# Designing a nanobody against RecX

The target was the regulatory protein RecX from Desulfobotulus.

Target sequence: MSEDLSASQKNALAMALAMLSRRSLSRMELHRRLLKKGVGEKDADSVLTICMERGYIDENERAFQIVQSALRSGYGPRRIHADLRKGGIPDDLGERMLEESLKESGENILTRTALRKLSTIHENNPLKRKAKLYRFLISRGFPSPDILDFIQTLD

Starting nanobody, numbered sequentially along the chain: QVQLQESGGGLVQAGGSLRLSCAASGYSFTIYLMGWYRQAPGKEREFVAAIDSDGTAGYADSVKGRFTISRDNAKNTVYLQMNSLKPEDTAVYYCAAHRLLRGRTSYWGQGTQVTVSS

Backbone model:
């Protein structure tokens, strides 16, 4: 920083560092949290710039964490894209991170999620069982064509 | 291409056990969802059990607690341990391999007969 920080900027930076020490945040997440704490927009913008310049914000790491958390919980691409957007991750970064994570896993997340759910469904009627599984997988953000491909393996 | 060969079928008394095997050849076994299915005379084929590459298993309600699916990736083989067999388990049992990456490709075995006498 080429100029001295004001007292209000120093206080805002201290808040930002405390937030970042607890968890990774995107630029958008940090900015929003500073505003909610009553930091003025000018000070929030200045502190965000400082945090970016000093490397305290790593959006690649944040995107990775969002994707990995969703995959562990058995969520599909549509839900993960929504989570990435909600987390303030740029679309191009989010798409690259998701693509790389799915290639690295080498596993079919839909299949694993579906088999785990199937063992908890208490329904003797095969058609009703498939309908319950379909609704569940849709709610998890999996594409309908992929769900239907899996459901056909139950025939 | 994937070729599947079932074995271990036969005649067994009610309450008995059988273990079916399905040997796979001609591919990387670990990329497939493996499944067991059965078809009784005059009925449609029905799902019995499936297992993915890391061992996560799912079952039809009619066989939960009695049947166990497993896989041995080193031997390219999937098994179905069938305990507490009932006459209604009588069917031809088929093994299938499904690849669900970028659509669905499925390969089927020829089947093995299981007959459970009362």
């Amino acid at each position: 920083m080429s100029e001295d920080l004001s007292a209000s900027q120093k206080n805002a930076l201290a808040m930002a560092l405390a937030m970042l020490s607890r968890r990774s945040l995107s630029r958008m997440e940090l900015h929003r949290r500073l505003l909610k704490k009553g930091v003025g927009e000018k000070d929030a913008d200045s502190v965000l710039t400082i945090c970016m310049e000093r490397g305290y914000i790593d959006e690649n790491e944040r995107a990775f964490q969002i994707v990995q958390s969703a995959l562990r919980s058995g969520y599909g691409p549509r839900r993960i894209h929504a989570d990435l957007r909600k987390g303030g991750i740029p679309d191009d970064l989010g798409e690259r991170m998701l693509e790389e994570s799915l290639k690295e896993s080498g596993e079919n997340i839909l299949t694993r999620t579906a088999l785990r759910k199937l063992s908890t469904i208490h329904e003797n009627n095969p058609l009703k069982r498939k309908a319950k599984l379909y609704r569940f997988l849709i709610s998890r953000g999996f594409p309908s064509p992929d769900i239907l491909d899996f459901i056909q393996t139950l025939d | 291409q994937v070729q599947l060969q079932e074995s271990g079928g036969g005649l067994v008394q009610a309450g008995g056990s059988l273990r079916l095997s399905c040997a796979a050849s001609g591919y990387s076994f670990t990329i497939y969802l493996m499944g067991w299915y059965r078809q009784a005379p005059g009925k449609e084929r029905e799902f019995v059990a499936a297992i993915d590459s890391d061992g996560t298993a799912g079952y039809a309600d009619s066989v939960k607690g009695r049947f166990t699916i497993s896989r041995d990736n080193a031997k390219n083989t999937v098994y179905l341990q069938m305990n507490s067999l009932k006459p209604e388990d009588t069917a031809v049992y088929y093994c299938a391999a499904h690849r669900l990456l970028r659509g669905r490709t499925s390969y089927w075995g020829q089947g093995t007969q299981v007959t459970v006498s009362s």

Every structure and binding outcome here came from computational prediction, and none was measured in an experiment.

## The binder's CDR loops

The first variant combined Ala57→Tyr in CDR2 with His98→Asp and Gly103→Lys in CDR3. The starting design, the initial running best, had no reliable placement on the target, so its residues had no known partners. For this binder, the combination was predicted to hinder binding. The variant also lacked a reliable placement, leaving no contacts to explain the result.

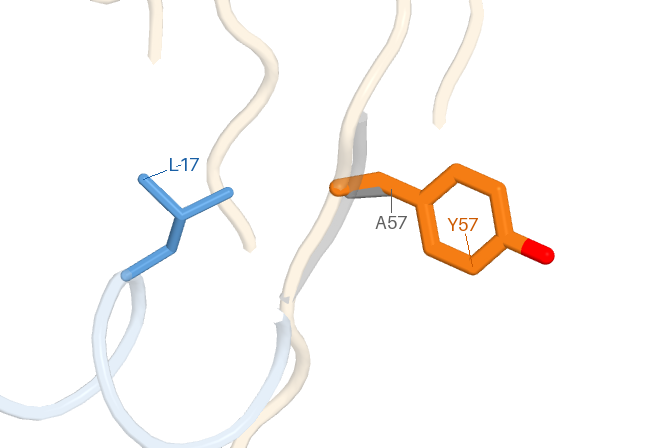
Ala57→Tyr near target Leu17, with the old binder laid onto the new pose, the old side chain gray, the new one orange and target residues blue. Each close-up shows one of several predicted models, with close polar atoms joined by dashes; the description keeps to bonds found in a majority of the models.

Leu33→Ser replaced a hydrophobic CDR1 side chain with a small polar one. The mutation left the nanobody a weaker predicted binder. Its position remained uncertain, though lost nonpolar surface was a plausible cause.

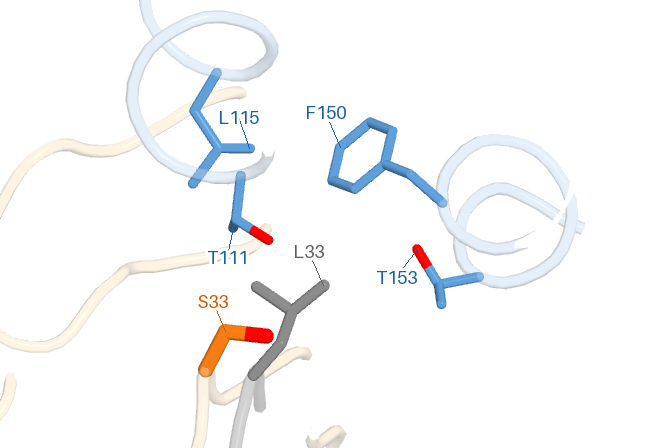
Leu33→Ser with target Thr111, Leu115, Phe150 and Thr153.

Gly58→Met and Tyr59→Lys in CDR2 came with Leu101→Phe in CDR3. Following these mutations, the target was expected to be bound worse than by the running best. No trustworthy complex emerged, and their effects could not be separated.

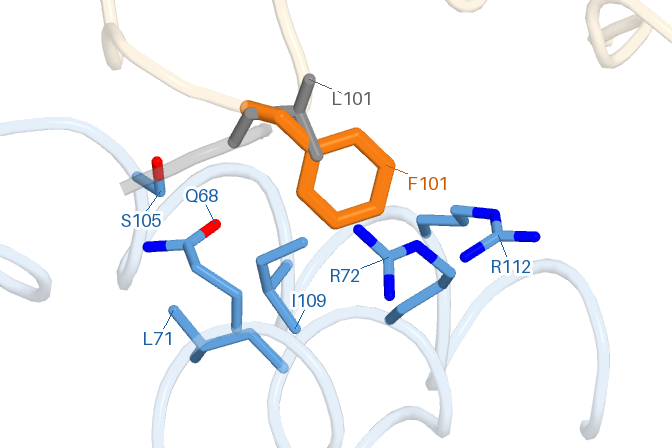
Leu101→Phe with target residues including Leu71, Arg72 and Ile109, the old binder laid onto the new pose.

Gly58→Glu put an acidic side chain where there had been none. For this binder, it hindered predicted binding, again without a dependable pose. Since methionine had also appeared in a weaker variant, the position may have needed glycine's small size or flexibility.

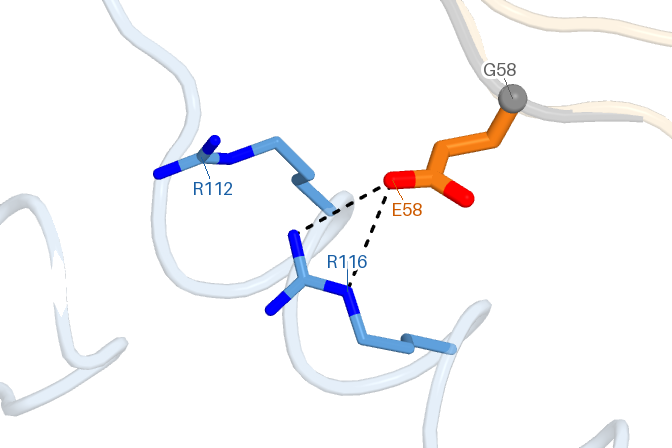
Gly58→Glu with target Arg112 and Arg116, the old binder laid onto the new pose.

Leu100→Phe exchanged a branched CDR3 side chain for an aromatic ring. It left the nanobody a weaker binder in the model. With the docking unresolved, a poor fit of the ring could only be suspected.

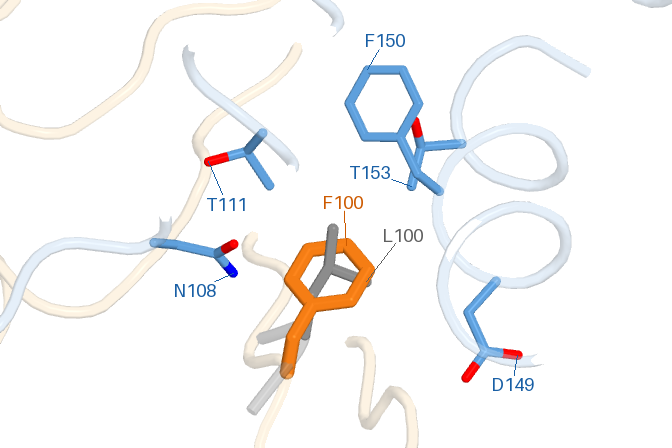
Leu100→Phe with target Asn108, Thr111, Asp149, Phe150 and Thr153.

Ile51→Leu shifted the branch point of a CDR2 side chain. Following it, the target was predicted to be bound worse than by the running best. There was still no credible interface to show why.

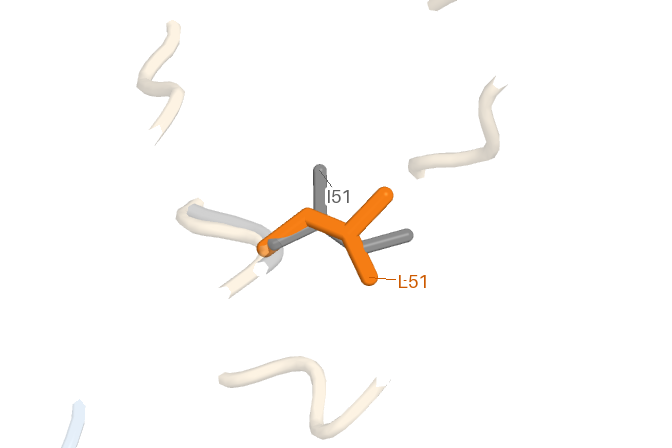
Ile51→Leu, with the old binder laid onto the new pose and no target residue close enough to draw.

Ala50→Trp replaced a methyl group in CDR2 with the largest side chain. For this binder, the mutation was computed to hinder binding. Crowding was conceivable, but the pose was too uncertain to tell.

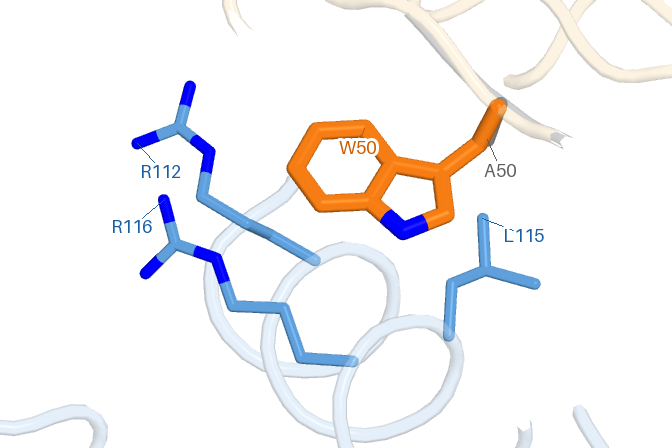
Ala50→Trp with target Arg112, Leu115 and Arg116, the old binder laid onto the new pose.

## CDR2 and the neighbouring loops

Ala57→Thr added a small, branched polar side chain to the starting design, still the running best. It left the nanobody a stronger predicted binder and was carried forward. A credible pose appeared, with the backbone of Thr57 hydrogen bonded to target Ser119. That bond did not involve the side chain, so threonine may have helped indirectly, through its preference for an extended backbone.

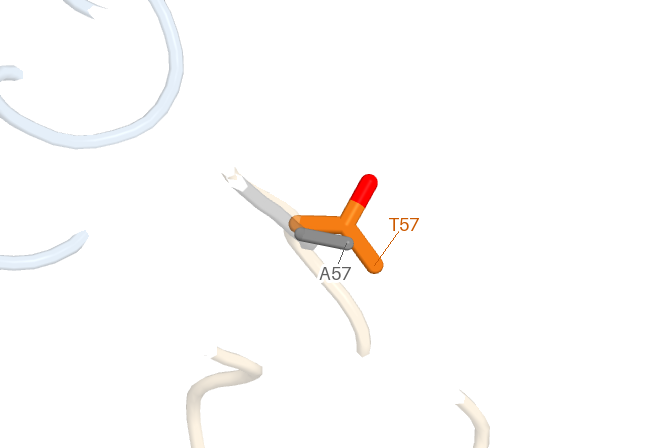
Ala57→Thr, with no target residue close enough to draw.

Thr30→Ser and Tyr32→Phe altered CDR1 residues that had no persistent target contact, while Thr57→Ala reverted the residue bonded to target Ser119. Following these mutations, the target was expected to be bound far worse than by the running best. The pose became unreliable again. The reversion was the likeliest cause, although the CDR1 mutations could have contributed.

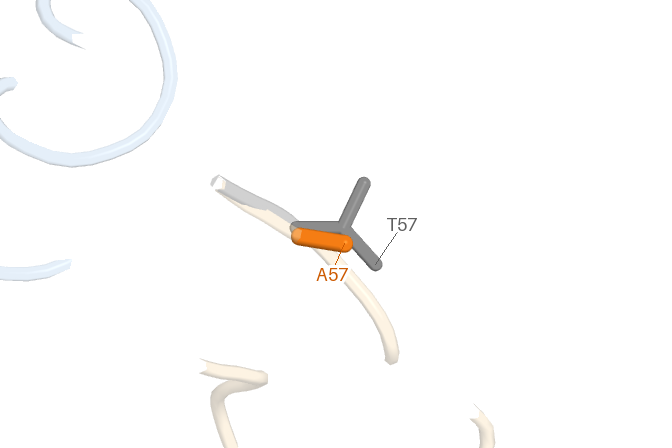
Thr57→Ala, with no target residue close enough to draw.

Ser28→Gly in CDR1 accompanied Asp52→Asn and Ser53→Gly in CDR2. Of the old residues, only Asp52 had a steady partner, target Leu115. For this binder, the set was predicted to help binding, and all three mutations were kept. Asn52 rested against target Thr111, while the glycines made no lasting contact. A neutral amide may have suited this partly nonpolar surface better than a charge, but no mutation could be credited alone.

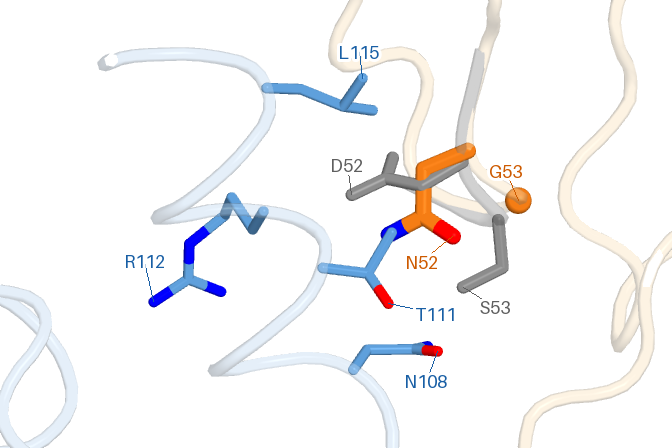
Asp52→Asn and Ser53→Gly with target Asn108, Thr111, Arg112 and Leu115.

Leu33→Glu, Thr56→Tyr and Leu100→Tyr changed a contact residue in each loop. Leu33 had lain against target Thr111, Phe150 and Thr153, Thr56 against Arg112 and Leu115, and Leu100 against Asp149, Phe150 and Thr153. The mutations left the nanobody a much weaker predicted binder, with no dependable pose. A charge beside target Phe150 and two bulky rings could each have disrupted the fit.

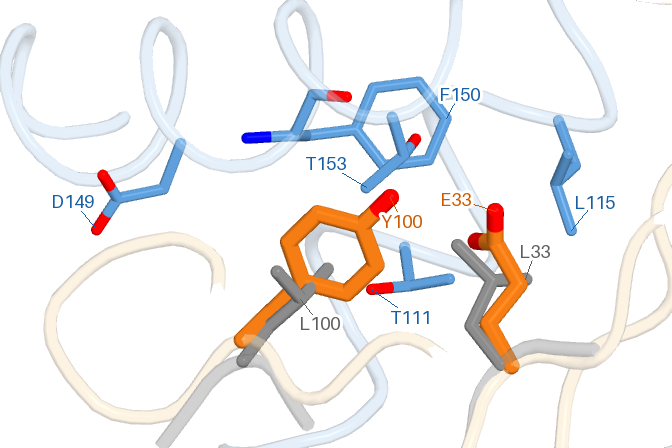
Leu100→Tyr and Leu33→Glu with target Thr111, Leu115, Asp149, Phe150 and Thr153, the variant laid onto the earlier pose.

Asn52→Asp, Thr56→Ile and Thr57→Ala all fell in CDR2, where the old residues had touched target Thr111, Arg112 with Leu115, and Ser119, respectively. Following them, the target was modelled as bound far worse than by the running best. Asp52 returned to target Leu115, and Ile56 met Arg112 and Arg116. Ala57 kept the backbone bond to Ser119, so that bond alone did not explain threonine's earlier benefit. Undoing earlier mutations probably mattered, though Ile56 was never tested alone.

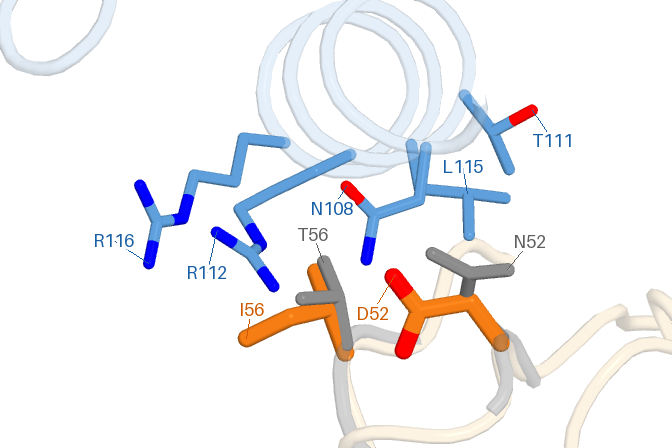
Asn52→Asp and Thr56→Ile with target Asn108, Thr111, Arg112, Leu115 and Arg116.

Ile31→Phe enlarged a CDR1 residue that had no steady target partner. For this binder, it was roughly binding-neutral in the prediction and was not adopted. The ring found no partner either, suggesting that the position lay outside the main interface.

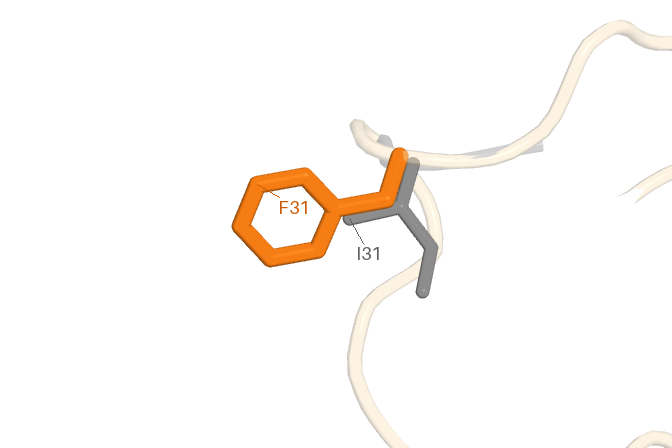
Ile31→Phe, with no target residue close enough to draw.

## The CDR2 turn and the helix bearing target Arg112

Asp54→Glu lengthened a side chain that formed a salt bridge with target Arg112. It left the nanobody a stronger predicted binder and joined the running best. Glu54 kept the bridge and also leaned on target Asn108. Binder Asn52 traded its packing against Thr111 for hydrogen bonds to that residue and the backbone of Asn108, and the Gly53 backbone also bonded to Asn108. In the framework, Phe47 lost its packing against target Leu118, as did Lys64 against Ser119. The extra methylene probably let the turn settle against the helix while preserving the charge pair.

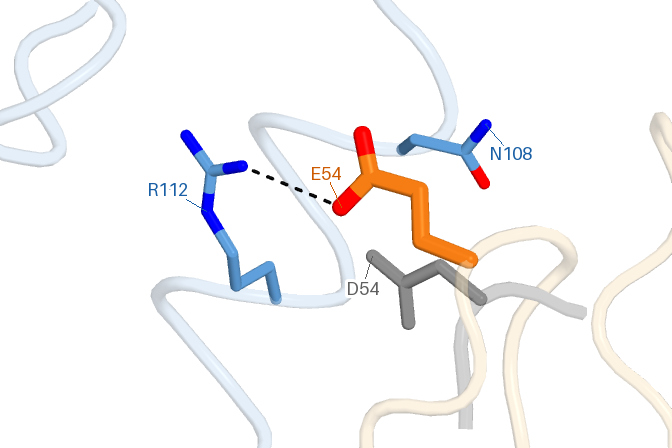
Asp54→Glu with target Asn108 and Arg112.

Asn52→Gly removed the amide that bonded to target Thr111 and the Asn108 backbone. Following it, the target was predicted to be bound far worse than by the running best. Gly52 only grazed Thr111 and Leu115. Binder Gly53 lost its bond to Asn108, Lys64 its bond to the Ser119 backbone, and Arg104 its packing against Gln152. The asparagine therefore seemed to anchor the turn and steady more distant contacts.

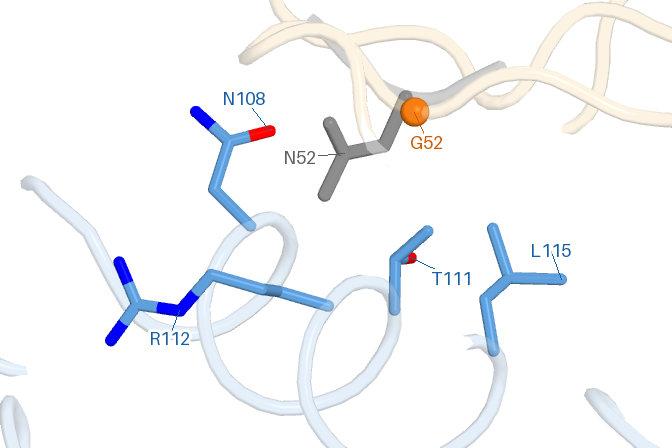
Asn52→Gly with target Asn108, Thr111, Arg112 and Leu115.

Ala50→Tyr, Gly53→Pro and Thr56→Ser came together. Ala50 had brushed target Leu115, Gly53 had bonded to Asn108, and Thr56 had sat against Arg112 and Leu115. For this binder, the combination greatly hindered predicted binding, and the pose became uncertain. Tyrosine may have crowded the helix, proline restricted the backbone and removed its NH donor, and serine offered less packing surface. Any of these could have been responsible.

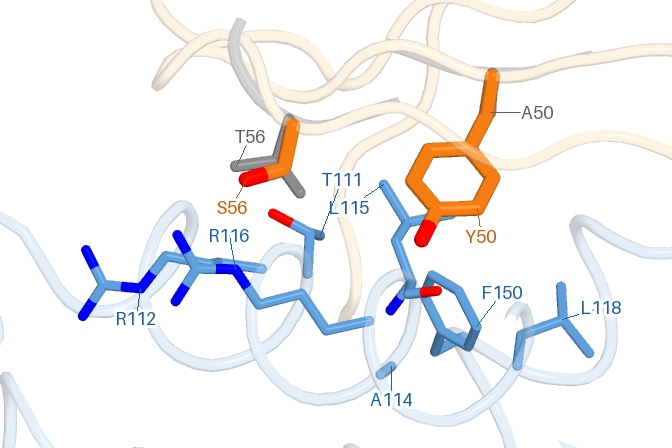
Ala50→Tyr and Thr56→Ser with target residues including Thr111, Arg112 and Leu115, the variant laid onto the earlier pose.

## CDR1 and CDR3 around target Glu107 and Phe150

Ile31→Leu was combined with Leu33→Gly and Leu100→Asn. Ile31 had only skimmed target Glu107, while Leu33 covered Thr111, Phe150 and Thr153. Leu100 had rested on Glu107, Asp149 and Phe150, with a backbone hydrogen bond to Glu107. The mutations left the nanobody a far weaker binder in the model, without a reliable placement. Stripping the hydrophobic cover from target Phe150 was the likely reason.

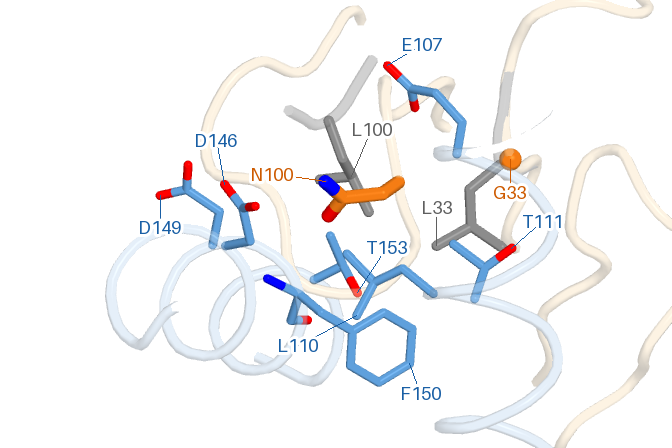
Leu100→Asn and Leu33→Gly with target residues including Glu107, Thr111, Asp149, Phe150 and Thr153, the variant laid onto the earlier pose.

Ile31→Leu was then made alone, at the same marginal contact with target Glu107. Following it, the target was expected to be bound about as well as by the running best, which was retained. Leu31 likewise skimmed Glu107. Binder Phe47 regained target Leu118, while Leu101 lost Gly106 and Asp146, and Arg104 lost its backbone bond to Asp149. This neutral result pointed to positions 33 and 100 as the source of the preceding variant's loss.

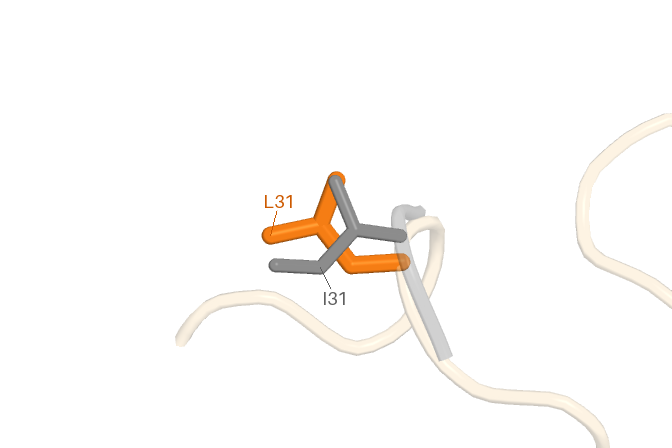
Ile31→Leu, with no target residue close enough to draw.

## The whole interface

The best design overall carried Ser28→Gly, Asp52→Asn, Ser53→Gly, Asp54→Glu and Ala57→Thr. It was predicted to bind far better than the starting nanobody, with moderate confidence in its interface.

Final sequence: QVQLQESGGGLVQAGGSLRLSCAASGYGFTIYLMGWYRQAPGKEREFVAAINGEGTTGYADSVKGRFTISRDNAKNTVYLQMNSLKPEDTAVYYCAAHRLLRGRTSYWGQGTQVTVSS

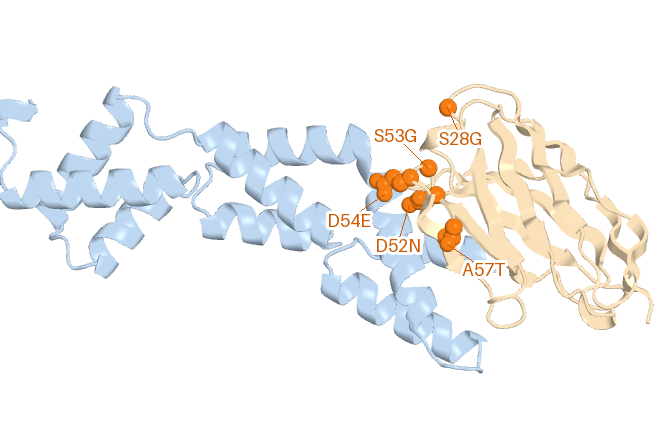
The final complex, with the target pale blue, the binder pale orange and side chains that differ from the start as orange spheres.

The predictions favored a hydrophobic centre, with binder Leu33 and Leu100 over target Phe150. Around it, CDR3 placed Arg99 in a salt bridge with target Glu107, Leu101 against Gly106, Glu107 and Asp146, and Arg104 in hydrogen bonds with Asp149 and Gln152. Binder His98, Tyr37 and Phe47 covered the target's end, from Thr153 to Asp155. These surrounding residues were never mutated singly, so their importance was less certain.

Along the target helix bearing Asn108, Thr111 and Arg112, the predictions favored a hydrogen-bonding amide at binder position 52 and the longer acid, glutamate, at 54. Gly53 supplied a backbone bond, and Thr56 fitted against Arg112 and Leu115. Threonine was preferred at 57, although it had no listed target contact in the final complex, while position 31 tolerated other hydrophobic residues.

The predictions argued against replacing either central leucine, removing the side chain at 52, or putting large rings at 50. Proline at 53 and substitutions at 56 also looked risky, though they were tested only alongside other mutations.